Designing a minibinder against a Bacteroidota O-methyltransferase

We start with an 82-residue minibinder that has no settled way of sitting on its target, an O-methyltransferase from Bacteroidota. Every structure and binding effect here, however believable, comes from computation and not measurement.

Here is the target: MEKHLKEQLEQFYAQGKEHDSKQTDRLKRWRNIEPESALLITLLIKTKCAQNVLEIGTSNGYSTIKIADALRSTGGQLTTIEIEKERVAEAQKNLEEYKLSDYVECLHADAFDFLQTNKRYFDFILLDAERKEYVRYWPFLKNLLSANRKCLMVVDNVVSHANEVADFVAEIEKDETFKIIKIPVGAGLLFVGLDY

And here is the starting binder: DDDEIEEELDKFLNMLKKNRKSKVKDDDDDDDDDDDLRALIRQVLQLLRLFASQVPDSSDRELRERIVDLFQRFLEEIRRDQ

Modelled complex:
């Protein structure tokens, strides 16, 4: 990504933080991932040379733009899923502004419905959606991780919202073949993958 | 590509240093801040080991070694900046 676009993206994040600070309705907030969390995620995508990335929870596209830019380096593609039609439209608009639309498929869909019918495999998954839904996603996410031993999943907000994800983490921990690593950057990241 | 990965790593590590300095200060700031950063980098190294275990074929060995070397150099840099 060109230097002026990187600087513009920093301002984009700052504007999202300012927007959220003024929103009393939690559901209208963008709730973008923290820049240091995005940087770690994109570093791993590049070094892993990820080809098929799944993002559950697009919001206004901040992390989507960061991931898509990393995928220019790998030649991979991003599928991002958002249930709110207006958020999909905003993310698509922002991707066009950054000239990254060719790297991203934006789906207006319920993530549970997508996961139930999905026939694709992925090598990197970002889970950044409504946390109360994660337990019912887990059987399908588990299958994705098991079907591709190279798949790495990252879950955002596991420190800032630890109580909301506790049951989900407990479900993952029931299967000792999965390794869990918590990285306390940003709002807290949980990394999940098969342990060989 | 190697230069790009190293640039991104440097940005990530610089962000970690900046975030550490903006935390609420306590009575023993310098020692606690450096220990916290070292602990965080060790957790990232654990993540890289998990990543390496997921890429078992020999075509990816060089990539794994490069990633580990970059993070180990950063740990040495932090130790010298004491």
């Amino acid at each position: 990504m060109e230097k002026h676009l990187k600087e513009q993206l920093e301002q984009f994040y700052a504007q999202g933080k300012e927007h959220d600070s003024k929103q009393t309705d939690r559901l209208k907030r963008w709730r973008n991932i923290e820049p240091e969390s995005a940087l770690l995620i994109t570093l791993l995508i590049k070094t892993k040379c990820a080809q098929n990335v799944l993002e559950i929870g697009t919001s206004n596209g901040y992390s989507t733009i960061k991931i898509a830019d990393a995928l220019r380096s790998t030649g991979g593609q991003l599928t991002t899923i958002e249930i709110e039609k207006e958020r999909v439209a905003e993310a698509q608009k922002n991707l066009e502004e950054y000239k990254l639309s060719d790297y991203v498929e934006c789906l207006h869909a319920d993530a549970f419905d997508f996961l139930q019918t999905n026939k694709r495999y992925f090598d990197f998954i970002l889970l950044d959606a409504e946390r109360k839904e994660y337990v019912r996603y887990w059987p399908f996410l588990k299958n994705l991780l098991s079907a591709n031993r190279k798949c790495l999943m990252v879950v955002d907000n596991v420190v800032s919202h630890a109580n909301e994800v506790a049951d989900f983490v407990a479900e993952i921990e029931k299967d000792e073949t999965f390794k869990i690593i918590k990285i306390p950057v940003g709002a807290g990241l949980l990394f999940v993958g098969l342990d060989y | 590509d190697d230069d790009e990965i190293e640039e991104e790593l440097d940005k990530f590590l610089n962000m970690l240093k900046k975030n550490r300095k903006s935390k609420v200060k306590d009575d023993d700031d310098d020692d606690d801040d450096d220990d916290d950063l070292r602990a965080l980098i060790r957790q990232v190294l654990q993540l890289l080991r998990l990543f390496a275990s997921q890429v078992p074929d020999s075509s990816d060995r060089e990539l794994r070694e490069r990633i580990v070397d970059l993070f180990q150099r950063f740990l040495e840099e932090i130790r010298r900046d004491q």

Step 1. With glutamine in place of the binder's Leu47, in helix 2, predicted recognition of the target is poorer. The swap makes a greasy side chain polar, but neither version docks convincingly, so contacts can't explain the drop. We keep leucine.

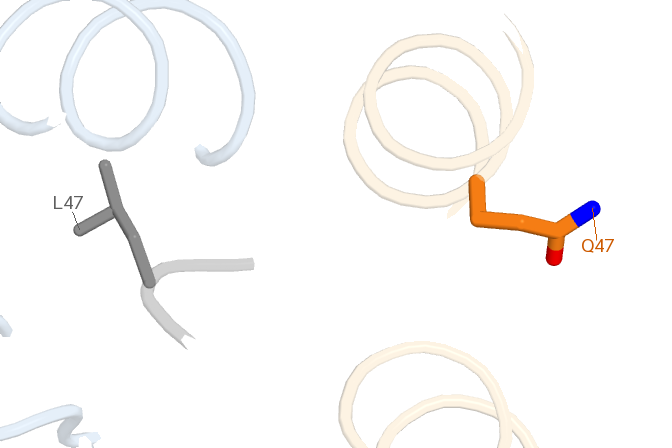
Glutamine (orange) in place of Leu47 (gray), with the old binder overlaid on the new pose; target residues, blue in these close-ups, are too distant to appear. These views use one predicted model apiece and draw its polar contacts as dashes; the text follows the consensus of the predictions, so the two can differ.

Step 2. If we put arginine in place of Asn19, in the binder's helix 1, the prediction is steady binding. The added positive charge brings no definite pose, and asparagine stays.

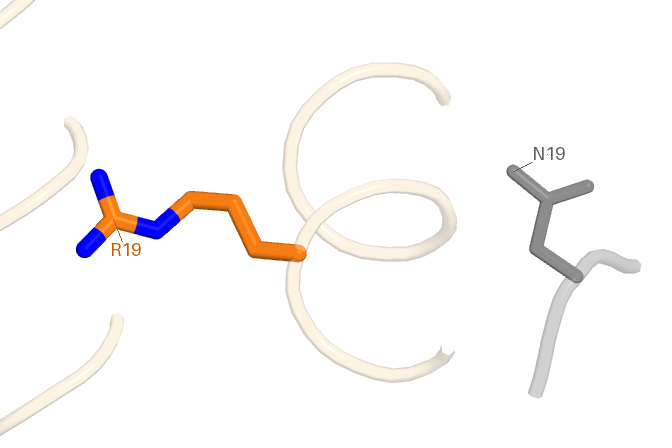
Arginine in place of Asn19, with the old binder overlaid on the new pose and no target residue nearby.

Step 3. With leucine in place of Ile5, also in helix 1, we'd expect binding on par with the starting design's. The side chains are similarly sized and greasy, and the placement remains uncertain. Isoleucine stays.

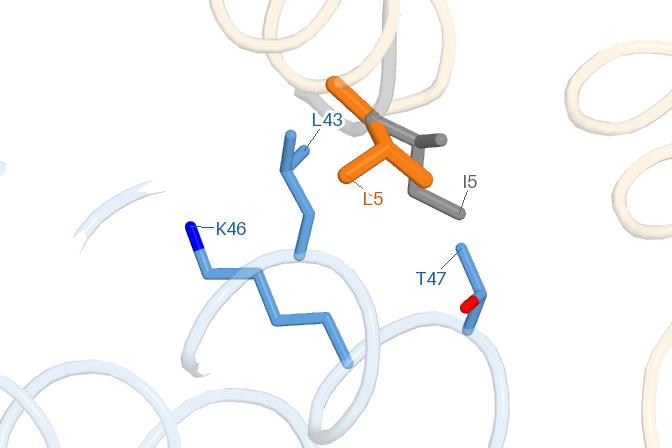
Leucine in place of Ile5, with the target's Leu43, Lys46 and Thr47.

Step 4. Methionine in place of Val55, in the loop after the binder's helix 2, boosts predicted affinity. A credible pose now emerges, with methionine grazing the target's Lys48. Its longer, flexible side chain may help, though so light a touch hardly explains the change. This becomes the best design so far.

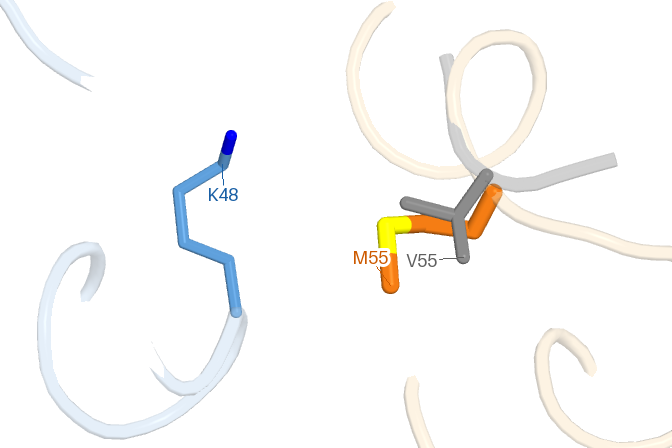
Methionine in place of Val55, beside the target's Lys48.

Step 5. With alanine in place of Leu63, in the binder's helix 3, modelled recognition is intact. Leucine rests against the target's Thr47 and alanine doesn't, so that contact seems dispensable. With nothing gained, we keep leucine.

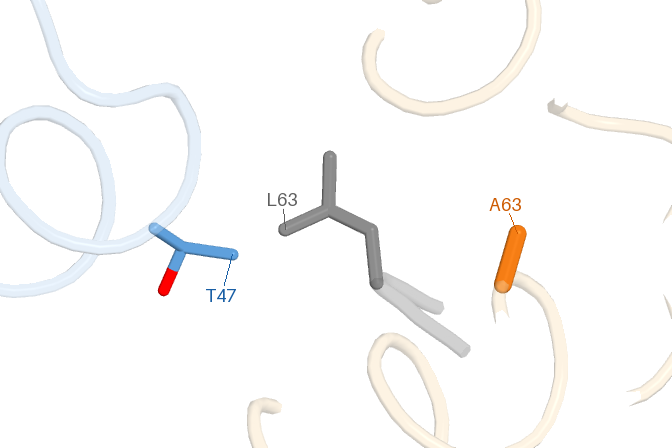
Alanine in place of Leu63, with the target's Thr47.

Step 6. If we put alanine in place of Phe51 in helix 2, and aspartate in place of Pro56 in the loop, we see tighter predicted binding. The ring lay against the target's Leu44, Thr47 and Lys48, whereas alanine only brushes Leu44 and Lys48. Aspartate forms a salt bridge with the target's Lys150, where proline had no lasting contact. The binder's Leu48 now meets the target's Leu44 and Thr47, and its Glu4 pairs with the target's Lys46, although its Leu50 and Gln54 give up contacts. We can't divide the credit, and both swaps go forward.

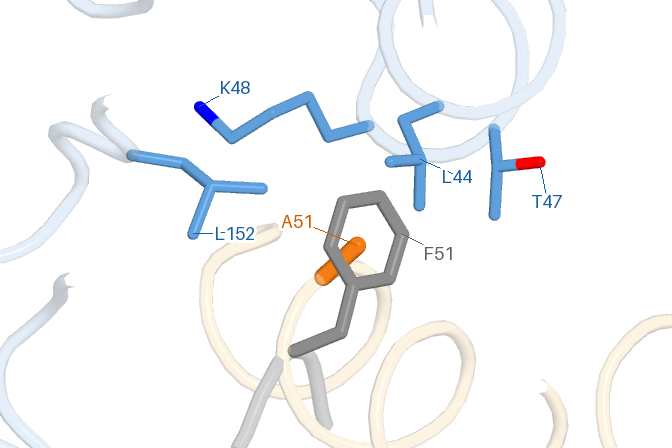
Alanine in place of Phe51, with the target's Leu44, Thr47, Lys48 and Leu152.

Step 7. With tyrosine in place of Phe71, in helix 3, we'd expect binding far weaker than that of the best design so far. Phenylalanine has no stable target contact at this stage, yet one added hydroxyl leaves the pose unresolved. Perhaps a polar group disturbs the binder's own packing. Phenylalanine stays.

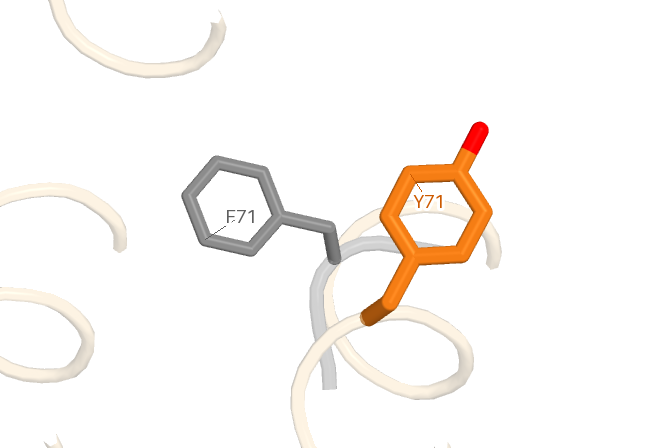
Tyrosine in place of Phe71, overlaid on the earlier pose, with no target residue nearby.

Step 8. Valine in place of Ile5 and asparagine in place of Phe12, both in helix 1, severely compromise predicted affinity. Isoleucine lay along the target's Lys46, and phenylalanine covered its Leu39 and Leu40. Now there is no reliable pose. Polar asparagine would be a poor partner for those leucines, but the shorter valine may matter too. We drop both.

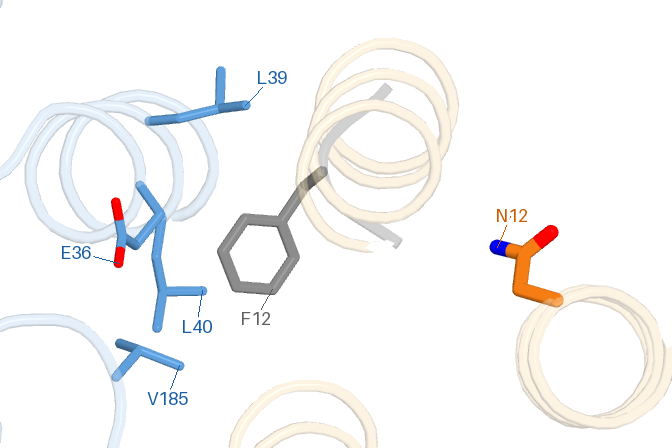
Asparagine in place of Phe12, overlaid on the earlier pose, with the target's Glu36, Leu39, Leu40 and Val185.

Step 9. With leucine in place of Phe12, valine in place of Ala52 and arginine in place of Ser58, predicted recognition is better. Leucine keeps the ring's contacts with the target's Leu39 and Leu40 and adds Glu36 and Leu43, suggesting that this patch wants grease but needs no ring. Valine, in helix 2, reaches the target's Thr47, which alanine didn't. Loop position 58 makes no persistent contact either way. Helix 1 gains other contacts while helix 2 sheds some. No swap is tested alone, and we carry all three forward.

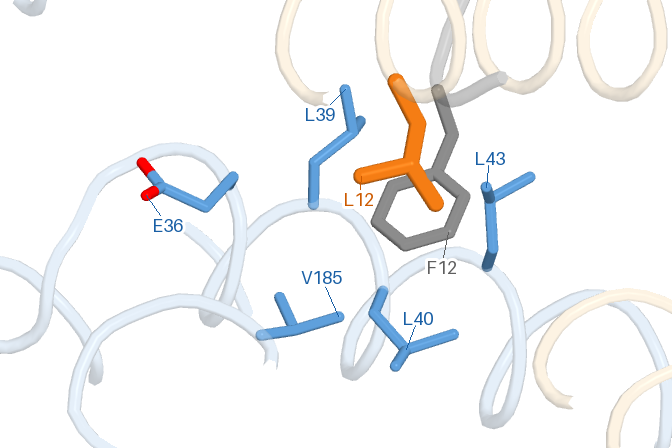
Leucine in place of Phe12, with the target's Glu36, Leu39, Leu40, Leu43 and Val185.

Step 10. If we put phenylalanine in place of Leu50, asparagine in place of Met55 and leucine in place of Ile67, the model gives looser binding. The ring, in helix 2, adds the target's Leu152 to an existing contact with Tyr196. Asparagine stays against the target's Lys48 and hydrogen-bonds to the backbone of Thr47. In helix 3, however, positions 67 and 71 both lose touch with that threonine. New contacts don't guarantee a gain, and we keep none of these swaps.

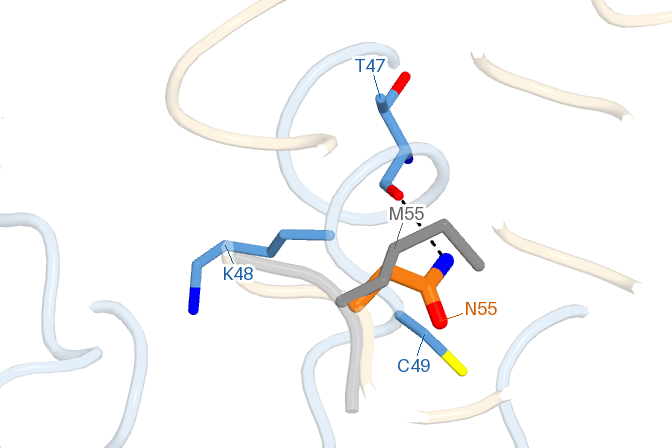
Asparagine in place of Met55, with the target's Thr47, Lys48 and Cys49.

Step 11. With methionine in place of Glu4 and glycine in place of Ala51, we'd expect binding on par with that of the best design so far. The binder loses glutamate's salt bridge to the target's Lys46 and alanine's contact with its Thr47. It also docks differently, so the tie says little about either contact. Neither swap is kept.

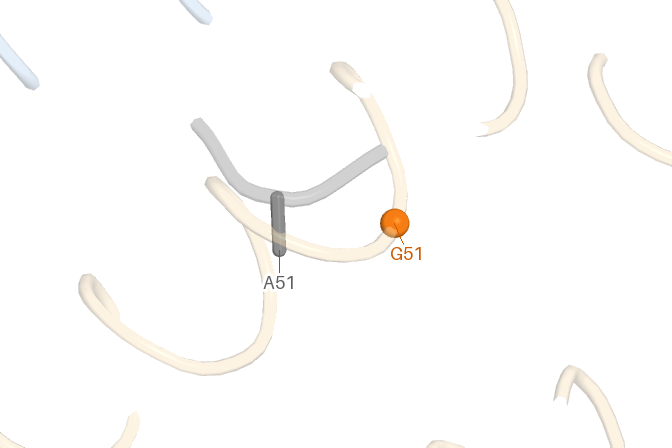
Glycine in place of Ala51, with the old binder overlaid on the new pose and no target residue nearby.

Step 12. Glutamate in place of Lys11 in helix 1, with valine in place of Ser59 in the loop, boosts predicted affinity. Lysine paired with the target's Glu10. Glutamate pairs with its Lys6 instead and still leans on Leu39, despite sitting near Glu10's like charge. Valine gives the loop a nonpolar contact with the target's Cys49 that serine lacked. The binder's Glu4, Glu8 and Gln54 also pick up the target's Ser73, Lys46 and Lys48, respectively. Either swap could be responsible, and both go forward.

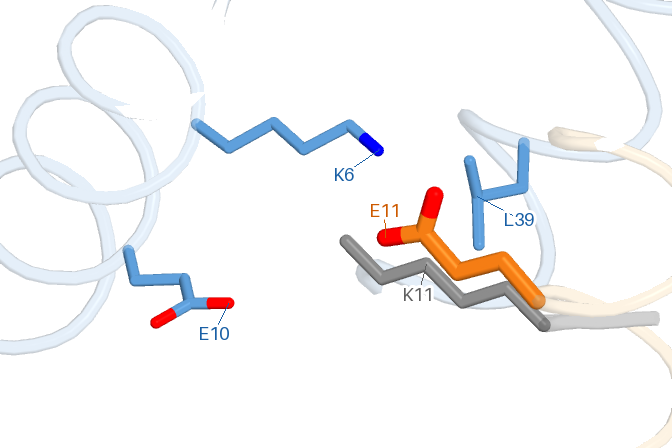
Glutamate in place of Lys11, with the target's Lys6, Glu10 and Leu39.

Step 13. With phenylalanine in place of Leu50 and alanine in place of Asp56, predicted recognition is much poorer. The ring extends from the target's Tyr196 to Leu152 and Asp195. By now aspartate lies against the target's Cys49 and shares a backbone hydrogen bond with its Lys48. Alanine loses both, along with a possibly repulsive approach to the target's Asp123. The loop may have slackened, but this ring also featured in the setback at step 10, so either swap could be costly. We drop both.

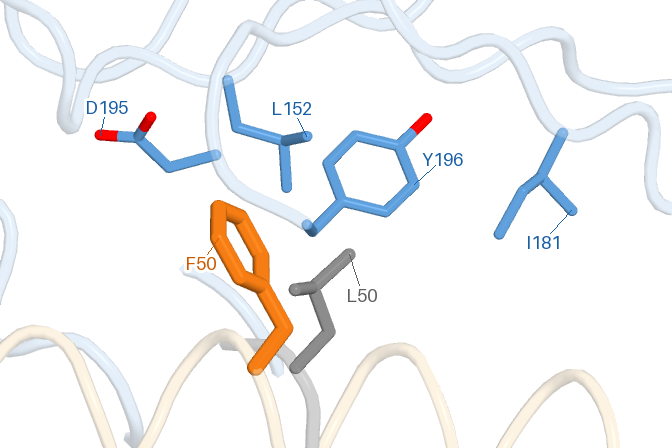
Phenylalanine in place of Leu50, with the target's Leu152, Ile181, Asp195 and Tyr196.

Step 14. If we put aspartate in place of Glu11 and alanine in place of Gln54, modelled binding holds steady. The shorter acid leaves the target's Leu39 but keeps the bridge to Lys6, and no longer crowds Glu10. Alanine, at the end of helix 2, gives up glutamine's hydrogen bond to the target's Tyr196 while keeping a backbone bond to Lys48 and touching Lys150. Neither long side chain looks essential, but the best design so far stands.

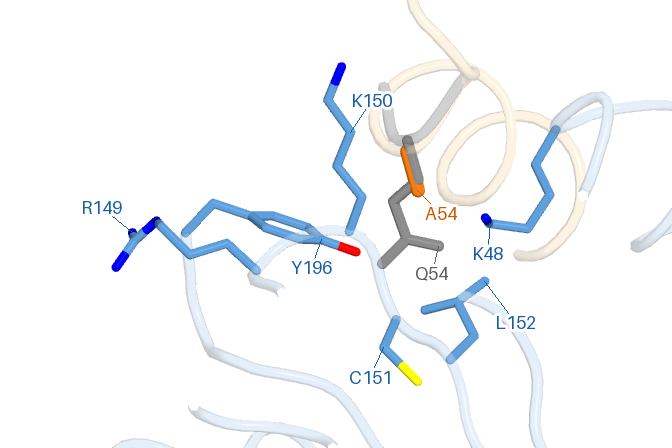
Alanine in place of Gln54, with target residues including Lys48, Lys150 and Tyr196.

Step 15. With glutamate in place of Leu48 and tyrosine in place of Arg58, we'd expect far weaker binding. Leucine nestled against the target's Leu43 and Leu44, whereas glutamate only skims Leu44 and Thr47. Arginine had come to touch the target's Cys49 and hydrogen-bond to its Gln51, and tyrosine does neither. The pose shifts. A charge on that greasy surface is a plausible culprit, though the loop's loss may also count. Both swaps are discarded.

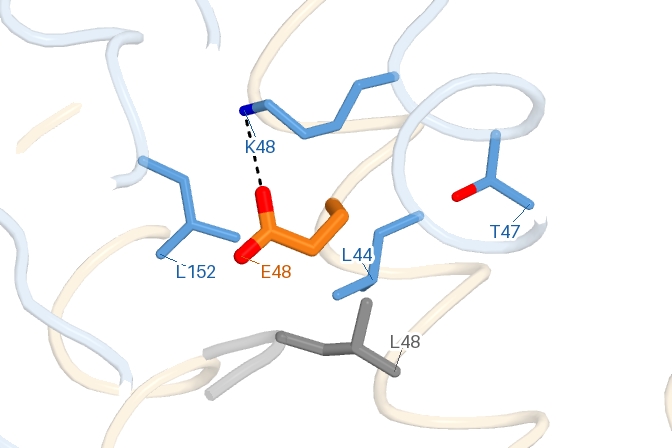
Glutamate in place of Leu48, with the old binder overlaid on the new pose, beside the target's Leu44, Thr47, Lys48 and Leu152.

Step 16. Alanine in place of Ile5 and valine in place of the binder's Leu40 sharply compromise predicted affinity. Alanine falls short of the target's Lys46, while valine, in helix 2, preserves the contact with its Pro184. The binder's Leu12 and Leu16 also leave the target's Glu36. As in step 8, shrinking position 5 accompanies a large loss, though again it isn't isolated. We keep neither swap.

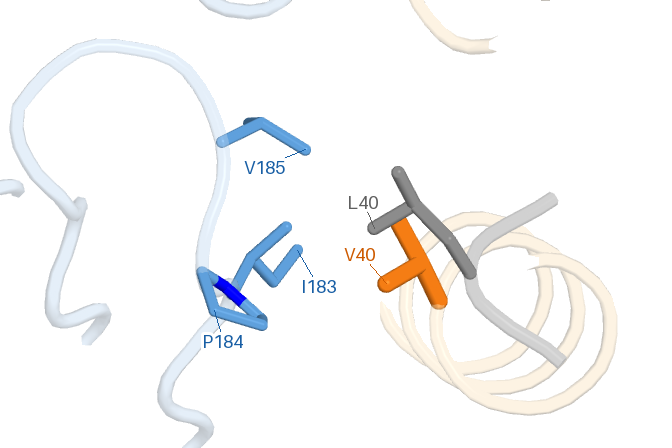
Valine in place of the binder's Leu40, with the target's Ile183, Pro184 and Val185.

Step 17. With tyrosine in place of Asp57 in the loop, and histidine in place of Phe71, predicted recognition is much poorer. Uncharged tyrosine forfeits the salt bridge to the target's Lys150, and histidine loses phenylalanine's current contact with its Thr47. Either could hurt, and step 7 also suggests that position 71 dislikes a more polar ring. Neither goes forward.

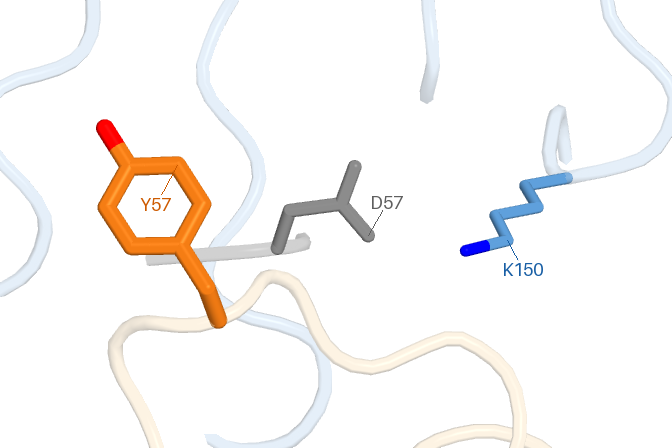
Tyrosine in place of Asp57, with the target's Lys150.

The best design overall comes from step 12 and carries the swaps of steps 4, 6, 9 and 12. It has a well-defined modelled interface and is predicted to bind far better than the start.

Here is its sequence: DDDEIEEELDELLNMLKKNRKSKVKDDDDDDDDDDDLRALIRQVLQLLRLAVSQMDDRVDRELRERIVDLFQRFLEEIRRDQ

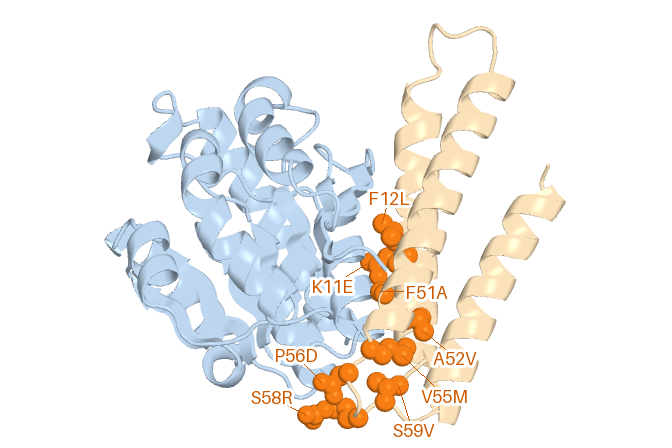
The final complex, with the target pale blue, the binder pale orange and side chains that differ from the start as orange spheres.

So what does this target want? The predictions favor a nonpolar center, with the binder's Leu12, Leu47 and Leu48 covering the target's Leu39, Leu40, Leu43 and Leu44, and Leu47 also reaching Ile183 and Phe191. Around it they favor acids at binder positions 4, 8, 11 and 57, facing the target's Lys46, Lys6 and Lys150. They also favor a loop fitted along the target's Thr47 to Gln51, using Met55, Asp56, Arg58 and Val59, and on the helices a sizeable greasy residue at 5, a small one at 51 and phenylalanine at 71.

They argue against polar side chains at binder positions 12, 47, 48 and 71, shrinking position 5, a ring at 50, and removing the loop's aspartates. Only the warnings at 47 and 71 rest on single swaps, so the others are more tentative.